# Substitutions in an 85-residue minibinder against an HTH araC/xylS-type domain protein

The target is an HTH araC/xylS-type domain-containing protein from Actinomycetes.

Target sequence: MHLIRADHGAEAAERMARLAIAAPIRRGHQPQVVDRPVPARGAGLADTRAWALRRLDQPVGLTDLARHAHTSLRTLTRQFRAETGHPPLQWLLQQRIGRAELLLETTDLAVERIARDSGLGTADSLRRHMMRYRGVTPSAYRAAHRTPRQASSPAG

Starting binder sequence: MSLSREERDRRYFRRQFREAAEQFERALLASGIDDDDELDREVDRLAVEYFGEILANVPSYDDLYEAERIFAAVLERVDERRRRR

In silico complex, binder last:
Amino acid sequence: MHLIRADHGAEAAERMARLAIAAPIRRGHQPQVVDRPVPARGAGLADTRAWALRRLDQPVGLTDLARHAHTSLRTLTRQFRAETGHPPLQWLLQQRIGRAELLLETTDLAVERIARDSGLGTADSLRRHMMRYRGVTPSAYRAAHRTPRQASSPAG
Amino acid sequence: MSLSREERDRRYFRRQFREAAEQFERALLASGIDDDDELDREVDRLAVEYFGEILANVPSYDDLYEAERIFAAVLERVDERRRRR
């Protein structure tokens, strides 16, 4: 059986839906962006970015973003680059890394937990992304940026 | 599952996606489409054709980020070639 069992059933179903980044309609017609109001230029992706920022800890794919923005994959990609300097999922990755950095600075959560809460998946994935885009490991980042806990606080 | 199985799956996915992306790029260039709206529709259609099955079996979200980078690079090259015509 190829089903992902146990605690991953809902995530697996959402992952399968998001893996259709070409927005194919498997069992019906695809909502066409030309049949819906097109968001105003400049303002259209701001709402989509806000929508995505509320979902950093969840799977989000190109199809989800294009559907939210009522646009094609090509227009979505071009507009995201124009507005943020990144294609959509690359932009989302940068936001997820930023959230992980904040958690490393402000909490004592384990790296494995931070990876999940930031939407980066595993500690290994978080480590790879931080090394690639920040040049440091999560542990090194924490050591350099963490506000030390008050060592005398429990005694005081 | 072993680390070598996961690594083989990711290597296989990346190769499959790159090969599909090359075919996708060639198809877009061969179409000769100059109109932006028509190109948008053709990109969506061909992406289903060339990537649909491959993306149904993405091994990890890291591989999805890499696939997007390749996809975005294809779109940039296609747009660059249209500007030169």

Both the structures and the effects described here were computed, the effects from interface scores, and nothing was measured by experiment.

## Arginine in place of Leu39

The first candidate carried one substitution in the binder's helix 2, arginine in place of Leu39. It was far inferior by the score to the starting design, which remained the incumbent. Leu39 had rested against the target's Arg74. The model could not place the variant reliably, so its new contacts are unknown. A likely reason is charge: arginine brings a second positive group up to Arg74.

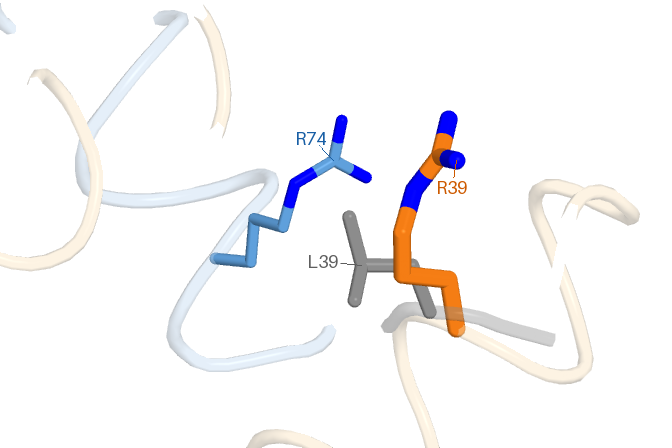
Arginine in place of the binder's Leu39, laid onto the earlier design's pose, with the target's Arg74; the old side chain is gray, the new one orange and the target blue. Each close-up shows one of several predicted models, with close polar atoms joined by dashes; the text goes by what most predictions agree on, which may be fewer bonds.

## Isoleucine for Val43, leucine for Glu68, tryptophan for Glu76

This candidate combined isoleucine in place of Val43 on helix 2 with leucine in place of Glu68 and tryptophan in place of Glu76, both on helix 3. The modelled interface deteriorated badly, and the incumbent stayed. Val43 had touched the target's Arg74, and Glu76 had formed a salt bridge with its Arg81. Glu68 had lain against Leu62, Pro87, Pro88 and Leu89 of the target, with its side chain hydrogen-bonded to the backbone of Leu89 and Gln90. No trustworthy pose emerged. Leucine cannot make those hydrogen bonds, which may have contributed, but the three effects cannot be separated.

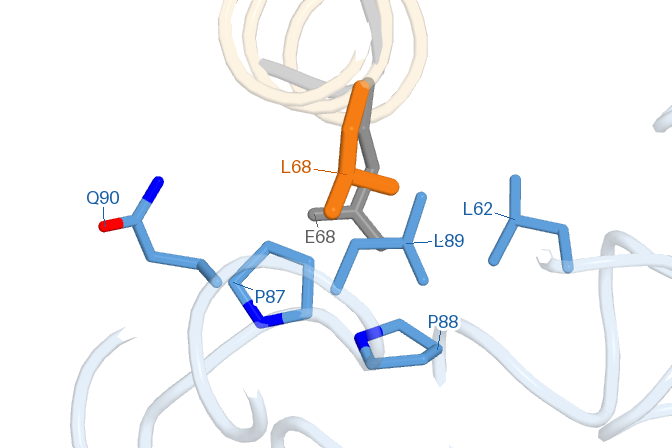
Leucine in place of the binder's Glu68, laid onto the earlier design's pose, with the target's Leu62, Pro87, Pro88, Leu89 and Gln90.

## Leucine in place of Asp40

Here leucine replaced Asp40 on the binder's helix 2, alone. Predicted affinity was far lower, and the substitution was dropped. Asp40 had been busy: a salt bridge with the target's Arg74, hydrogen bonds to Ser72 and Thr75, and contact with Ser72 and Arg74. The variant had no dependable pose. Leucine has neither the negative charge nor the polarity for those interactions, which probably explains the loss.

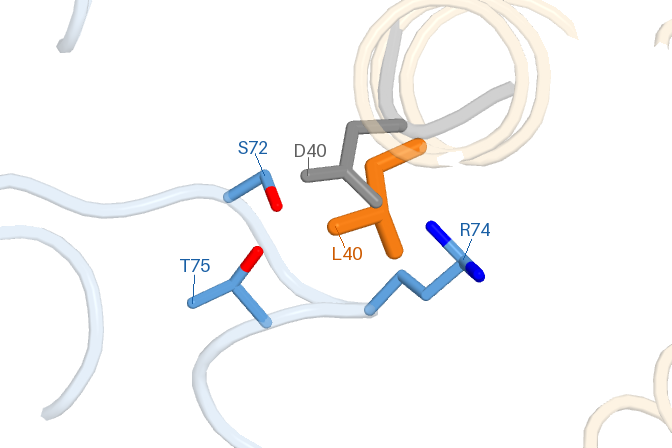
Leucine in place of the binder's Asp40, laid onto the earlier design's pose, with the target's Ser72, Arg74 and Thr75.

## Glutamine in place of Tyr61

The next candidate had glutamine in place of Tyr61, on helix 3 of the binder. It was far superior by the score and became the new incumbent. Tyr61 had made only marginal contact with the target's Pro59, whereas Gln61 hydrogen-bonded through its side chain to the backbone of Val60. The binder also settled into a shifted pose, in which its Glu66 gained a salt bridge with the target's Arg132 and its Phe71 came to rest on Leu62. The smaller, polar side chain seems to suit this spot better, though how much of the gain came from the shift is unclear.

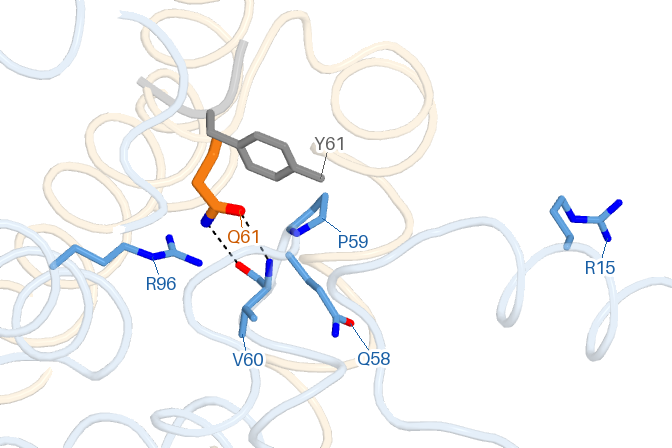
Glutamine in place of the binder's Tyr61, with the target's Arg15, Gln58, Pro59, Val60 and Arg96.

## Glutamate for Arg10, glutamate for Gln61, asparagine for Asp79

Three substitutions were made together: glutamate in place of Arg10 on helix 1, and glutamate in place of Gln61 and asparagine in place of Asp79 on helix 3. The candidate was far inferior to the incumbent, which was kept. Arg10 had sat near the target's Arg128, a like charge, yet Glu10 found no lasting partner. Glu61 gave up the hydrogen bond to Val60 for a salt bridge with the target's Arg18. Asn79 kept only a hydrogen bond to Arg74 where Asp79 had formed a salt bridge, as expected of a side chain without charge.

The pose moved too. Binder residues Asp36, Asp40 and Val43 lost contacts with Arg74 or Thr75, while Leu55 and Phe71 picked up Ala22 and Ile21. The new salt bridge evidently did not make up for the rest.

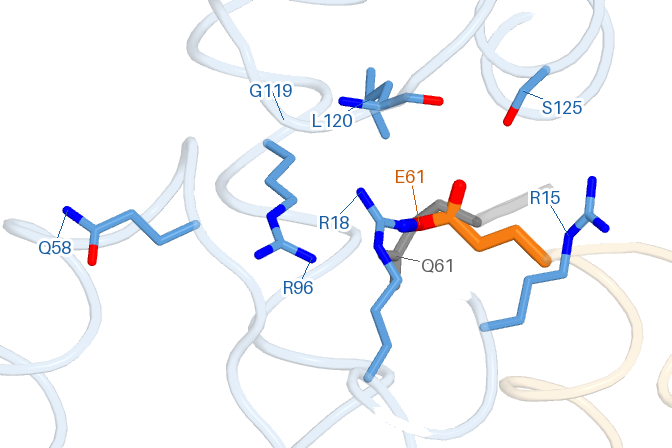
Glutamate in place of the binder's Gln61, with the target's Arg15, Arg18, Gln58, Arg96, Gly119, Leu120 and Ser125.

## Leucine for Val48, serine for Tyr65, tyrosine for Glu68

This candidate joined leucine in place of Val48 on helix 2 to serine in place of Tyr65 and tyrosine in place of Glu68 on helix 3. Its predicted affinity was far lower, so the incumbent was unchanged. Val48 had no stable contact to lose. Tyr65 did: its ring lay on the target's Leu89, Leu93 and His129, its side chain hydrogen-bonded to Arg96, and its backbone hydrogen-bonded to Gln90. Glu68 still held the contacts described earlier. The variant could not be placed with confidence. Serine is too small to replace the tyrosine ring, a plausible part of the loss.

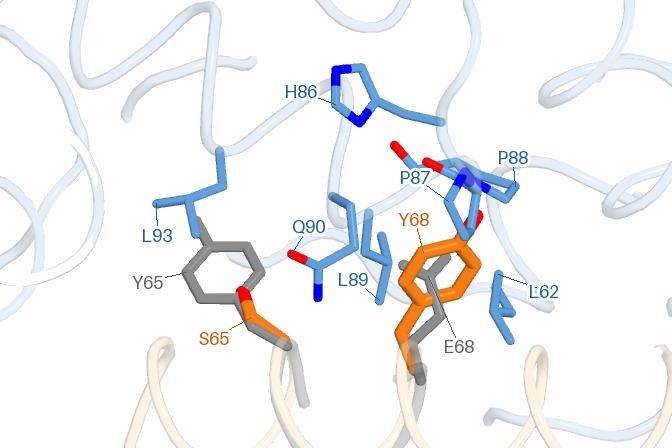
Tyrosine in place of the binder's Glu68 and serine in place of its Tyr65, laid onto the earlier design's pose, with the target's Leu62, His86, Pro87, Pro88, Leu89, Gln90 and Leu93.

## Alanine for Asp40, phenylalanine for Gly52, tryptophan for Leu75

Alanine replaced Asp40 and phenylalanine replaced Gly52, both on helix 2, while tryptophan replaced Leu75 on helix 3. The modelled interface was much worse, and nothing was carried forward. Gly52 had no steady contact with the target, and Leu75 had packed against its Arg74 and Thr77. Alanine, like the leucine tried earlier at position 40, lacks the charge to pair with Arg74. That probably mattered, but the pose was unreliable and the other two substitutions may share the blame.

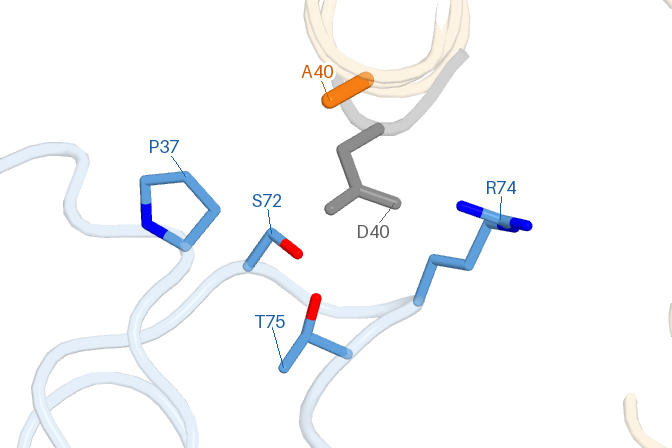
Alanine in place of the binder's Asp40, laid onto the earlier design's pose, with the target's Pro37, Ser72, Arg74 and Thr75.

## Glutamine for Asp44, glutamate for Gly52, isoleucine for Tyr65, leucine for Glu68

Four substitutions came together: glutamine in place of Asp44 and glutamate in place of Gly52 on helix 2, with isoleucine in place of Tyr65 and leucine in place of Glu68 on helix 3. By the score this candidate was far inferior, leaving the incumbent in place. Asp44 had touched the target's Ser72 and hydrogen-bonded through its side chain to the backbone of Leu73. No firm pose was found for the variant. Isoleucine is greasy but has no hydroxyl group to hydrogen-bond with Arg96, and leucine at 68 is equally unable to keep the glutamate's hydrogen bonds. Either could have hurt.

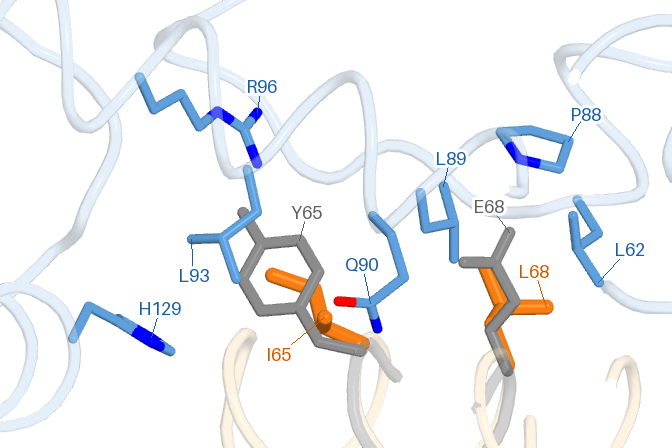
Leucine in place of the binder's Glu68 and isoleucine in place of its Tyr65, laid onto the earlier design's pose, with the target's Leu62, Pro88, Leu89, Gln90, Leu93, Arg96 and His129.

## Tyrosine for Gln61, glutamine for Asp62, tyrosine for Arg69, glutamine for Asp79

All four changes fell on helix 3: tyrosine in place of Gln61 (the starting residue again), glutamine in place of Asp62, tyrosine in place of Arg69 and glutamine in place of Asp79. Predicted affinity dropped a long way, and the incumbent survived. Asp62 had bridged to the target's Arg128 and hydrogen-bonded to Ser125 and His129. Asp79 had bridged to Arg74, while Arg69 had sat near the like-charged Arg132. Glutamine is neutral, so both salt bridges would be lost, a probable cost alongside the return of tyrosine at 61. The pose was too uncertain to say more.

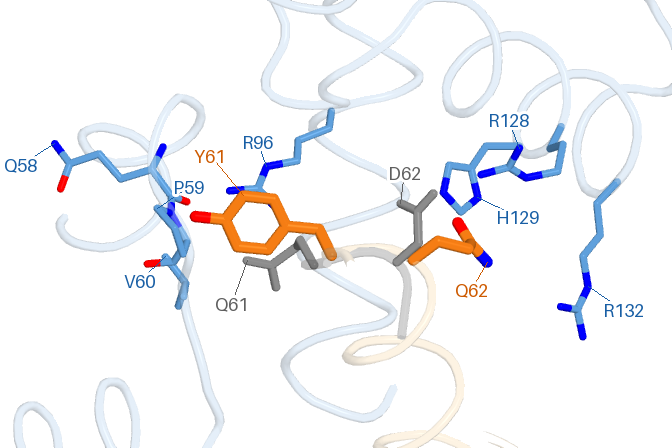
Tyrosine in place of the binder's Gln61 and glutamine in place of its Asp62, laid onto the earlier design's pose, with the target's Gln58, Pro59, Val60, Arg96, Arg128, His129 and Arg132.

## Arginine in place of Glu76

A single substitution on helix 3 put arginine in place of Glu76. The score was essentially level with the incumbent's, and the incumbent was retained. Glu76 had formed a salt bridge with the target's Arg81; Arg76, carrying the opposite charge, held no lasting contact. That bridge therefore seems to have contributed little in the model.

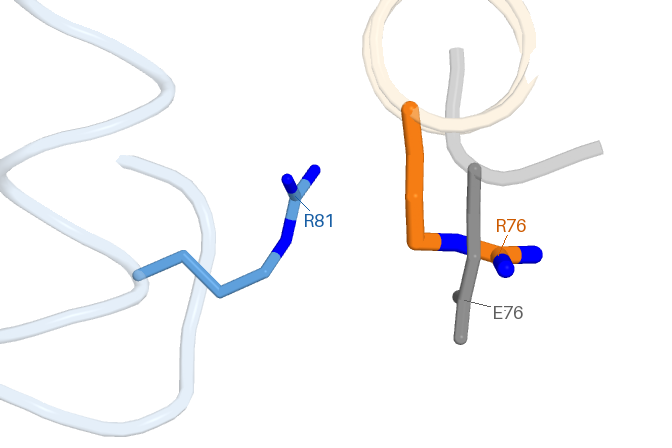
Arginine in place of the binder's Glu76, with the target's Arg81.

## Phenylalanine for Leu39, glutamate for Val48, tyrosine for Gln61

This candidate had phenylalanine in place of Leu39 and glutamate in place of Val48 on helix 2, plus tyrosine in place of Gln61 on helix 3. It proved far inferior by the score and was set aside. Phe39 still lay against the target's Arg74, and position 48 remained without a steady contact. Tyr61 moved onto the target's Leu120 and Gly121, giving up the hydrogen bond to Val60. In the shifted pose, the binder's Asp36, Asp40 and Asp44 each lost a hydrogen bond, to Arg74, Thr75 and the backbone of Leu73 respectively. The bulkier tyrosine may have prompted the shift, but the trio leaves that open.

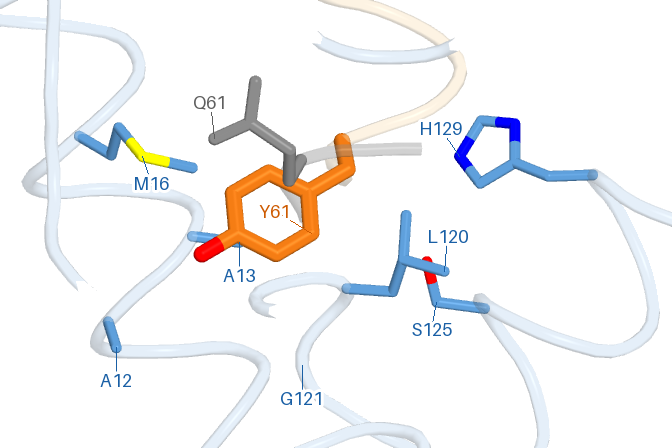
Tyrosine in place of the binder's Gln61, with the target's Ala12, Ala13, Met16, Leu120, Gly121, Ser125 and His129.

## Asparagine for Asp44, alanine for Glu68, proline for Leu75

Asparagine took the place of Asp44 on helix 2, and alanine and proline took the places of Glu68 and Leu75 on helix 3. The modelled interface deteriorated severely, and the incumbent held. All three original residues had contacted the target: Asp44 at Ser72 and Leu73, Glu68 along Leu62 and Pro87 to Gln90, and Leu75 at Arg74 and Thr77. The variant's placement was not dependable. Alanine is too short and nonpolar to stand in for Glu68, one likely contribution among three.

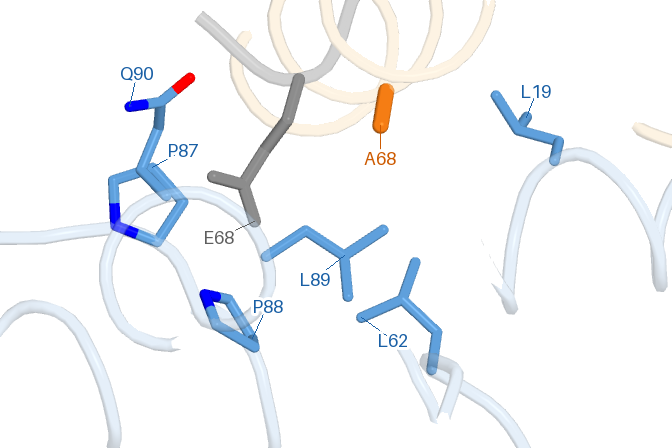
Alanine in place of the binder's Glu68, with the target's Leu19, Leu62, Pro87, Pro88, Leu89 and Gln90.

## Proline for Val43, aspartate for Glu53, glycine for Tyr65, leucine for Glu76

Proline in place of Val43 and aspartate in place of Glu53 on helix 2 were combined with glycine in place of Tyr65 and leucine in place of Glu76 on helix 3. The candidate's predicted affinity was far lower, and the incumbent stood. Glu53 had no stable contact with the target. Tyr65 had many, and glycine, with no side chain, can supply neither the ring nor the hydrogen bond to Arg96. This is a reasonable suspect, though the model gave no secure pose and cannot single it out.

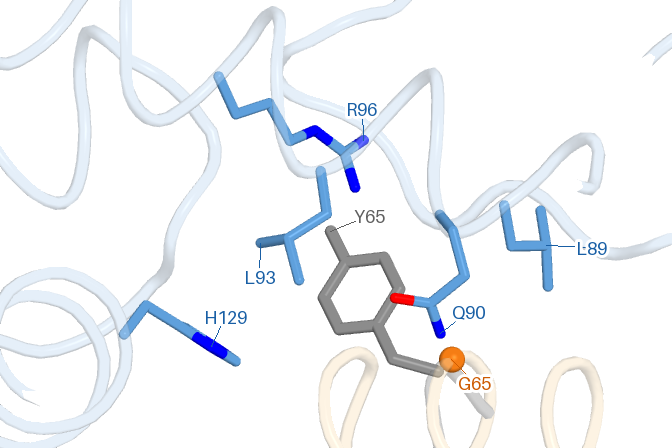
Glycine in place of the binder's Tyr65, laid onto the earlier design's pose, with the target's Leu89, Gln90, Leu93, Arg96 and His129.

## Glutamate in place of Asp9

Glutamate replaced Asp9 on helix 1, a swap that preserves the charge. The result was about equal to the incumbent, which was kept. Neither residue held a steady contact with the target. The salt bridge between the binder's Glu66 and the target's Arg132 disappeared, yet the score hardly moved, which hints that this bridge counted for little.

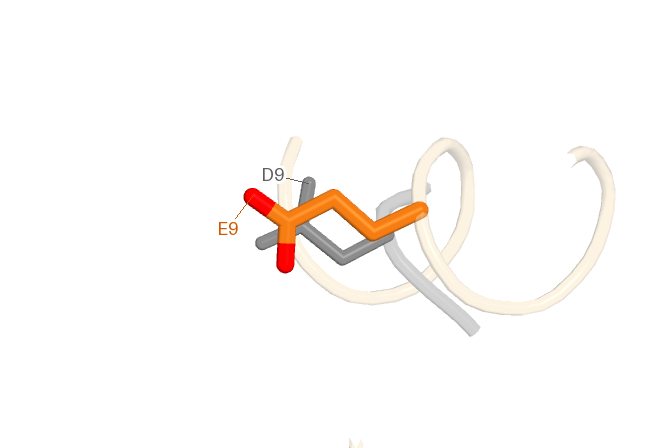
Glutamate in place of the binder's Asp9, with no target residue close enough to be drawn.

## Aspartate for Glu66, aspartate for Ala72, arginine for Glu76

Three helix 3 substitutions were combined: aspartate in place of Glu66, aspartate in place of Ala72 and arginine in place of Glu76. This candidate was superior by the score and became the incumbent. Asp66 lost the salt bridge with the target's Arg132. Asp72 stayed against Pro87, as Ala72 had, and added a salt bridge with Arg81. Arg76 now sat near that same Arg81, a like charge. The pose shifted, and the binder's Glu68 gained a hydrogen bond to Gln90.

Arginine at 76 had made no real difference alone, so the gain probably depended on the other substitutions. The negative charge at 72 is an attractive explanation, but it was not tested by itself.

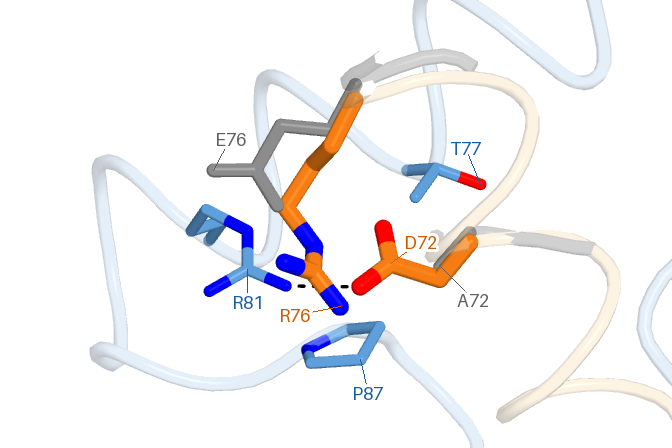
Aspartate in place of the binder's Ala72 and arginine in place of its Glu76, with the target's Thr77, Arg81 and Pro87.

## Alanine for Glu6, histidine for Asp63, phenylalanine for Ile70, alanine for Arg84

Alanine replaced Glu6 on helix 1, while histidine replaced Asp63, phenylalanine replaced Ile70 and alanine replaced Arg84 on helix 3. The modelled interface improved, and all four substitutions were carried forward in a new incumbent. None of these positions held a steady contact with the target before or after. Elsewhere, the binder's Arg10 came to rest on Arg128, Asp44 on Leu73 and Arg76 on Arg81. The contacts do not show which substitution helped, or why.

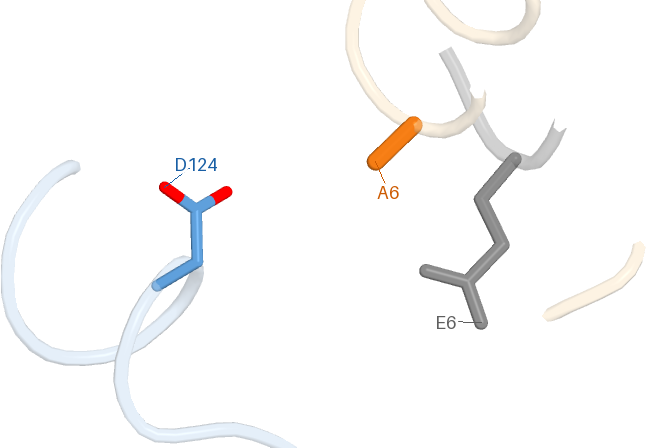
Alanine in place of the binder's Glu6, with the target's Asp124.

## Histidine for Leu64, isoleucine for Glu68, glycine for Asp72

On helix 3, histidine replaced Leu64, isoleucine replaced Glu68 and glycine replaced Asp72. The candidate was far inferior by the score, so the incumbent remained. Leu64 had only grazed the target's Val60, Gly61 and Leu89. Asp72 had bridged to Arg81 and touched Pro87, and Glu68 had kept its usual contacts. Isoleucine and glycine both remove a negative charge, a likely handicap here, but the pose was unreliable and the shares cannot be divided.

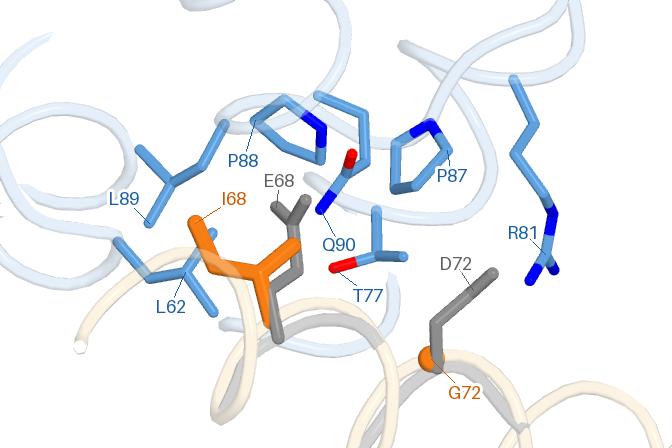
Isoleucine in place of the binder's Glu68 and glycine in place of its Asp72, laid onto the earlier design's pose, with the target's Leu62, Thr77, Arg81, Pro87, Pro88, Leu89 and Gln90.

## Tryptophan for Tyr65, serine for Glu68, glutamate for Asp79

Tryptophan in place of Tyr65, serine in place of Glu68 and glutamate in place of Asp79 were tried together on helix 3. Predicted affinity was far lower, and the substitutions were rejected. Trp65 packed against the target's Leu89, Gln90, Leu93 and Tyr133 but lost His129 and the hydrogen bonds to Arg96 and Gln90. Ser68 touched only Leu89. Glu79 kept the salt bridge with Arg74 but not the one with Arg78. The pose shifted as well. An aromatic ring at 65 was apparently not enough when so many polar contacts disappeared.

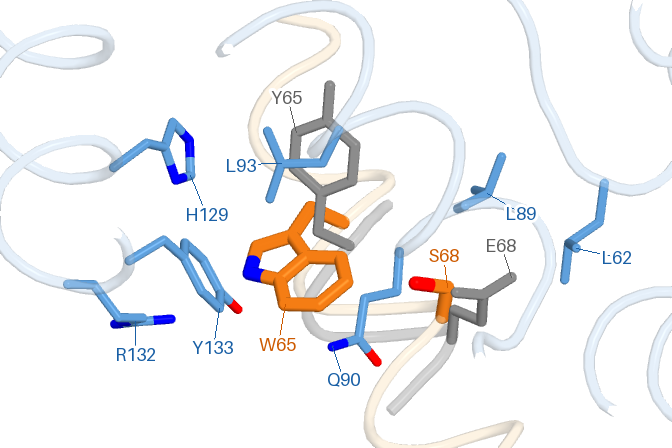
Tryptophan in place of the binder's Tyr65 and serine in place of its Glu68, with the target's Leu62, Leu89, Gln90, Leu93, His129, Arg132 and Tyr133.

## The best design

The best design was therefore the incumbent that entered that last comparison. It was far superior by the score to the starting design and differed from it by Gln61, Asp66, Asp72, Arg76, Ala6, His63, Phe70 and Ala84.

Final binder sequence: MSLSRAERDRRYFRRQFREAAEQFERALLASGIDDDDELDREVDRLAVEYFGEILANVPSQDHLYDAERFFDAVLRRVDERRRAR

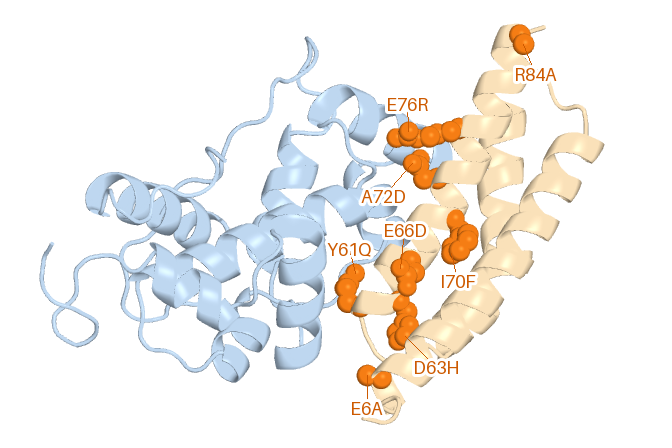
The whole final complex, with the target in pale blue, the binder in pale orange and the side chains that differ from the start as orange spheres.

## What this target wants from a binder

The predictions favor negative side chains facing the target's arginines. On helix 2, Asp40 is the clearest case: leucine alone was far worse, and alanine failed within a group. Asp62 and Asp79 on helix 3 fit the same pattern, but their replacements were only tried in combinations. Asp72 arrived in a successful group and glycine there failed in another, so its value is likely but unproven. Not every salt bridge mattered: losing the one at Glu76 left the score about level.

Glu68 and Tyr65 appear to anchor helix 3. Position 68 seems to want an acid that can reach the backbone of Leu89 and Gln90; leucine, tyrosine, alanine, isoleucine and serine all appeared in failed groups. Position 65 seems to want an aromatic ring with a hydroxyl group, since serine, isoleucine, glycine and tryptophan fared no better. Neither position was ever changed alone, so these remain strong suspicions.

At position 61, the predictions favor neutral, polar glutamine over tyrosine, a preference shown by a single substitution. Glutamate there came with a far worse result, but in company. At position 39, a nonpolar residue is favored beside Arg74 and arginine is best avoided; phenylalanine kept the contact, but its group failed.

Finally, positions without steady target contacts are not necessarily neutral. One group of four such substitutions improved the prediction for reasons the contacts do not reveal, so they merit testing one at a time.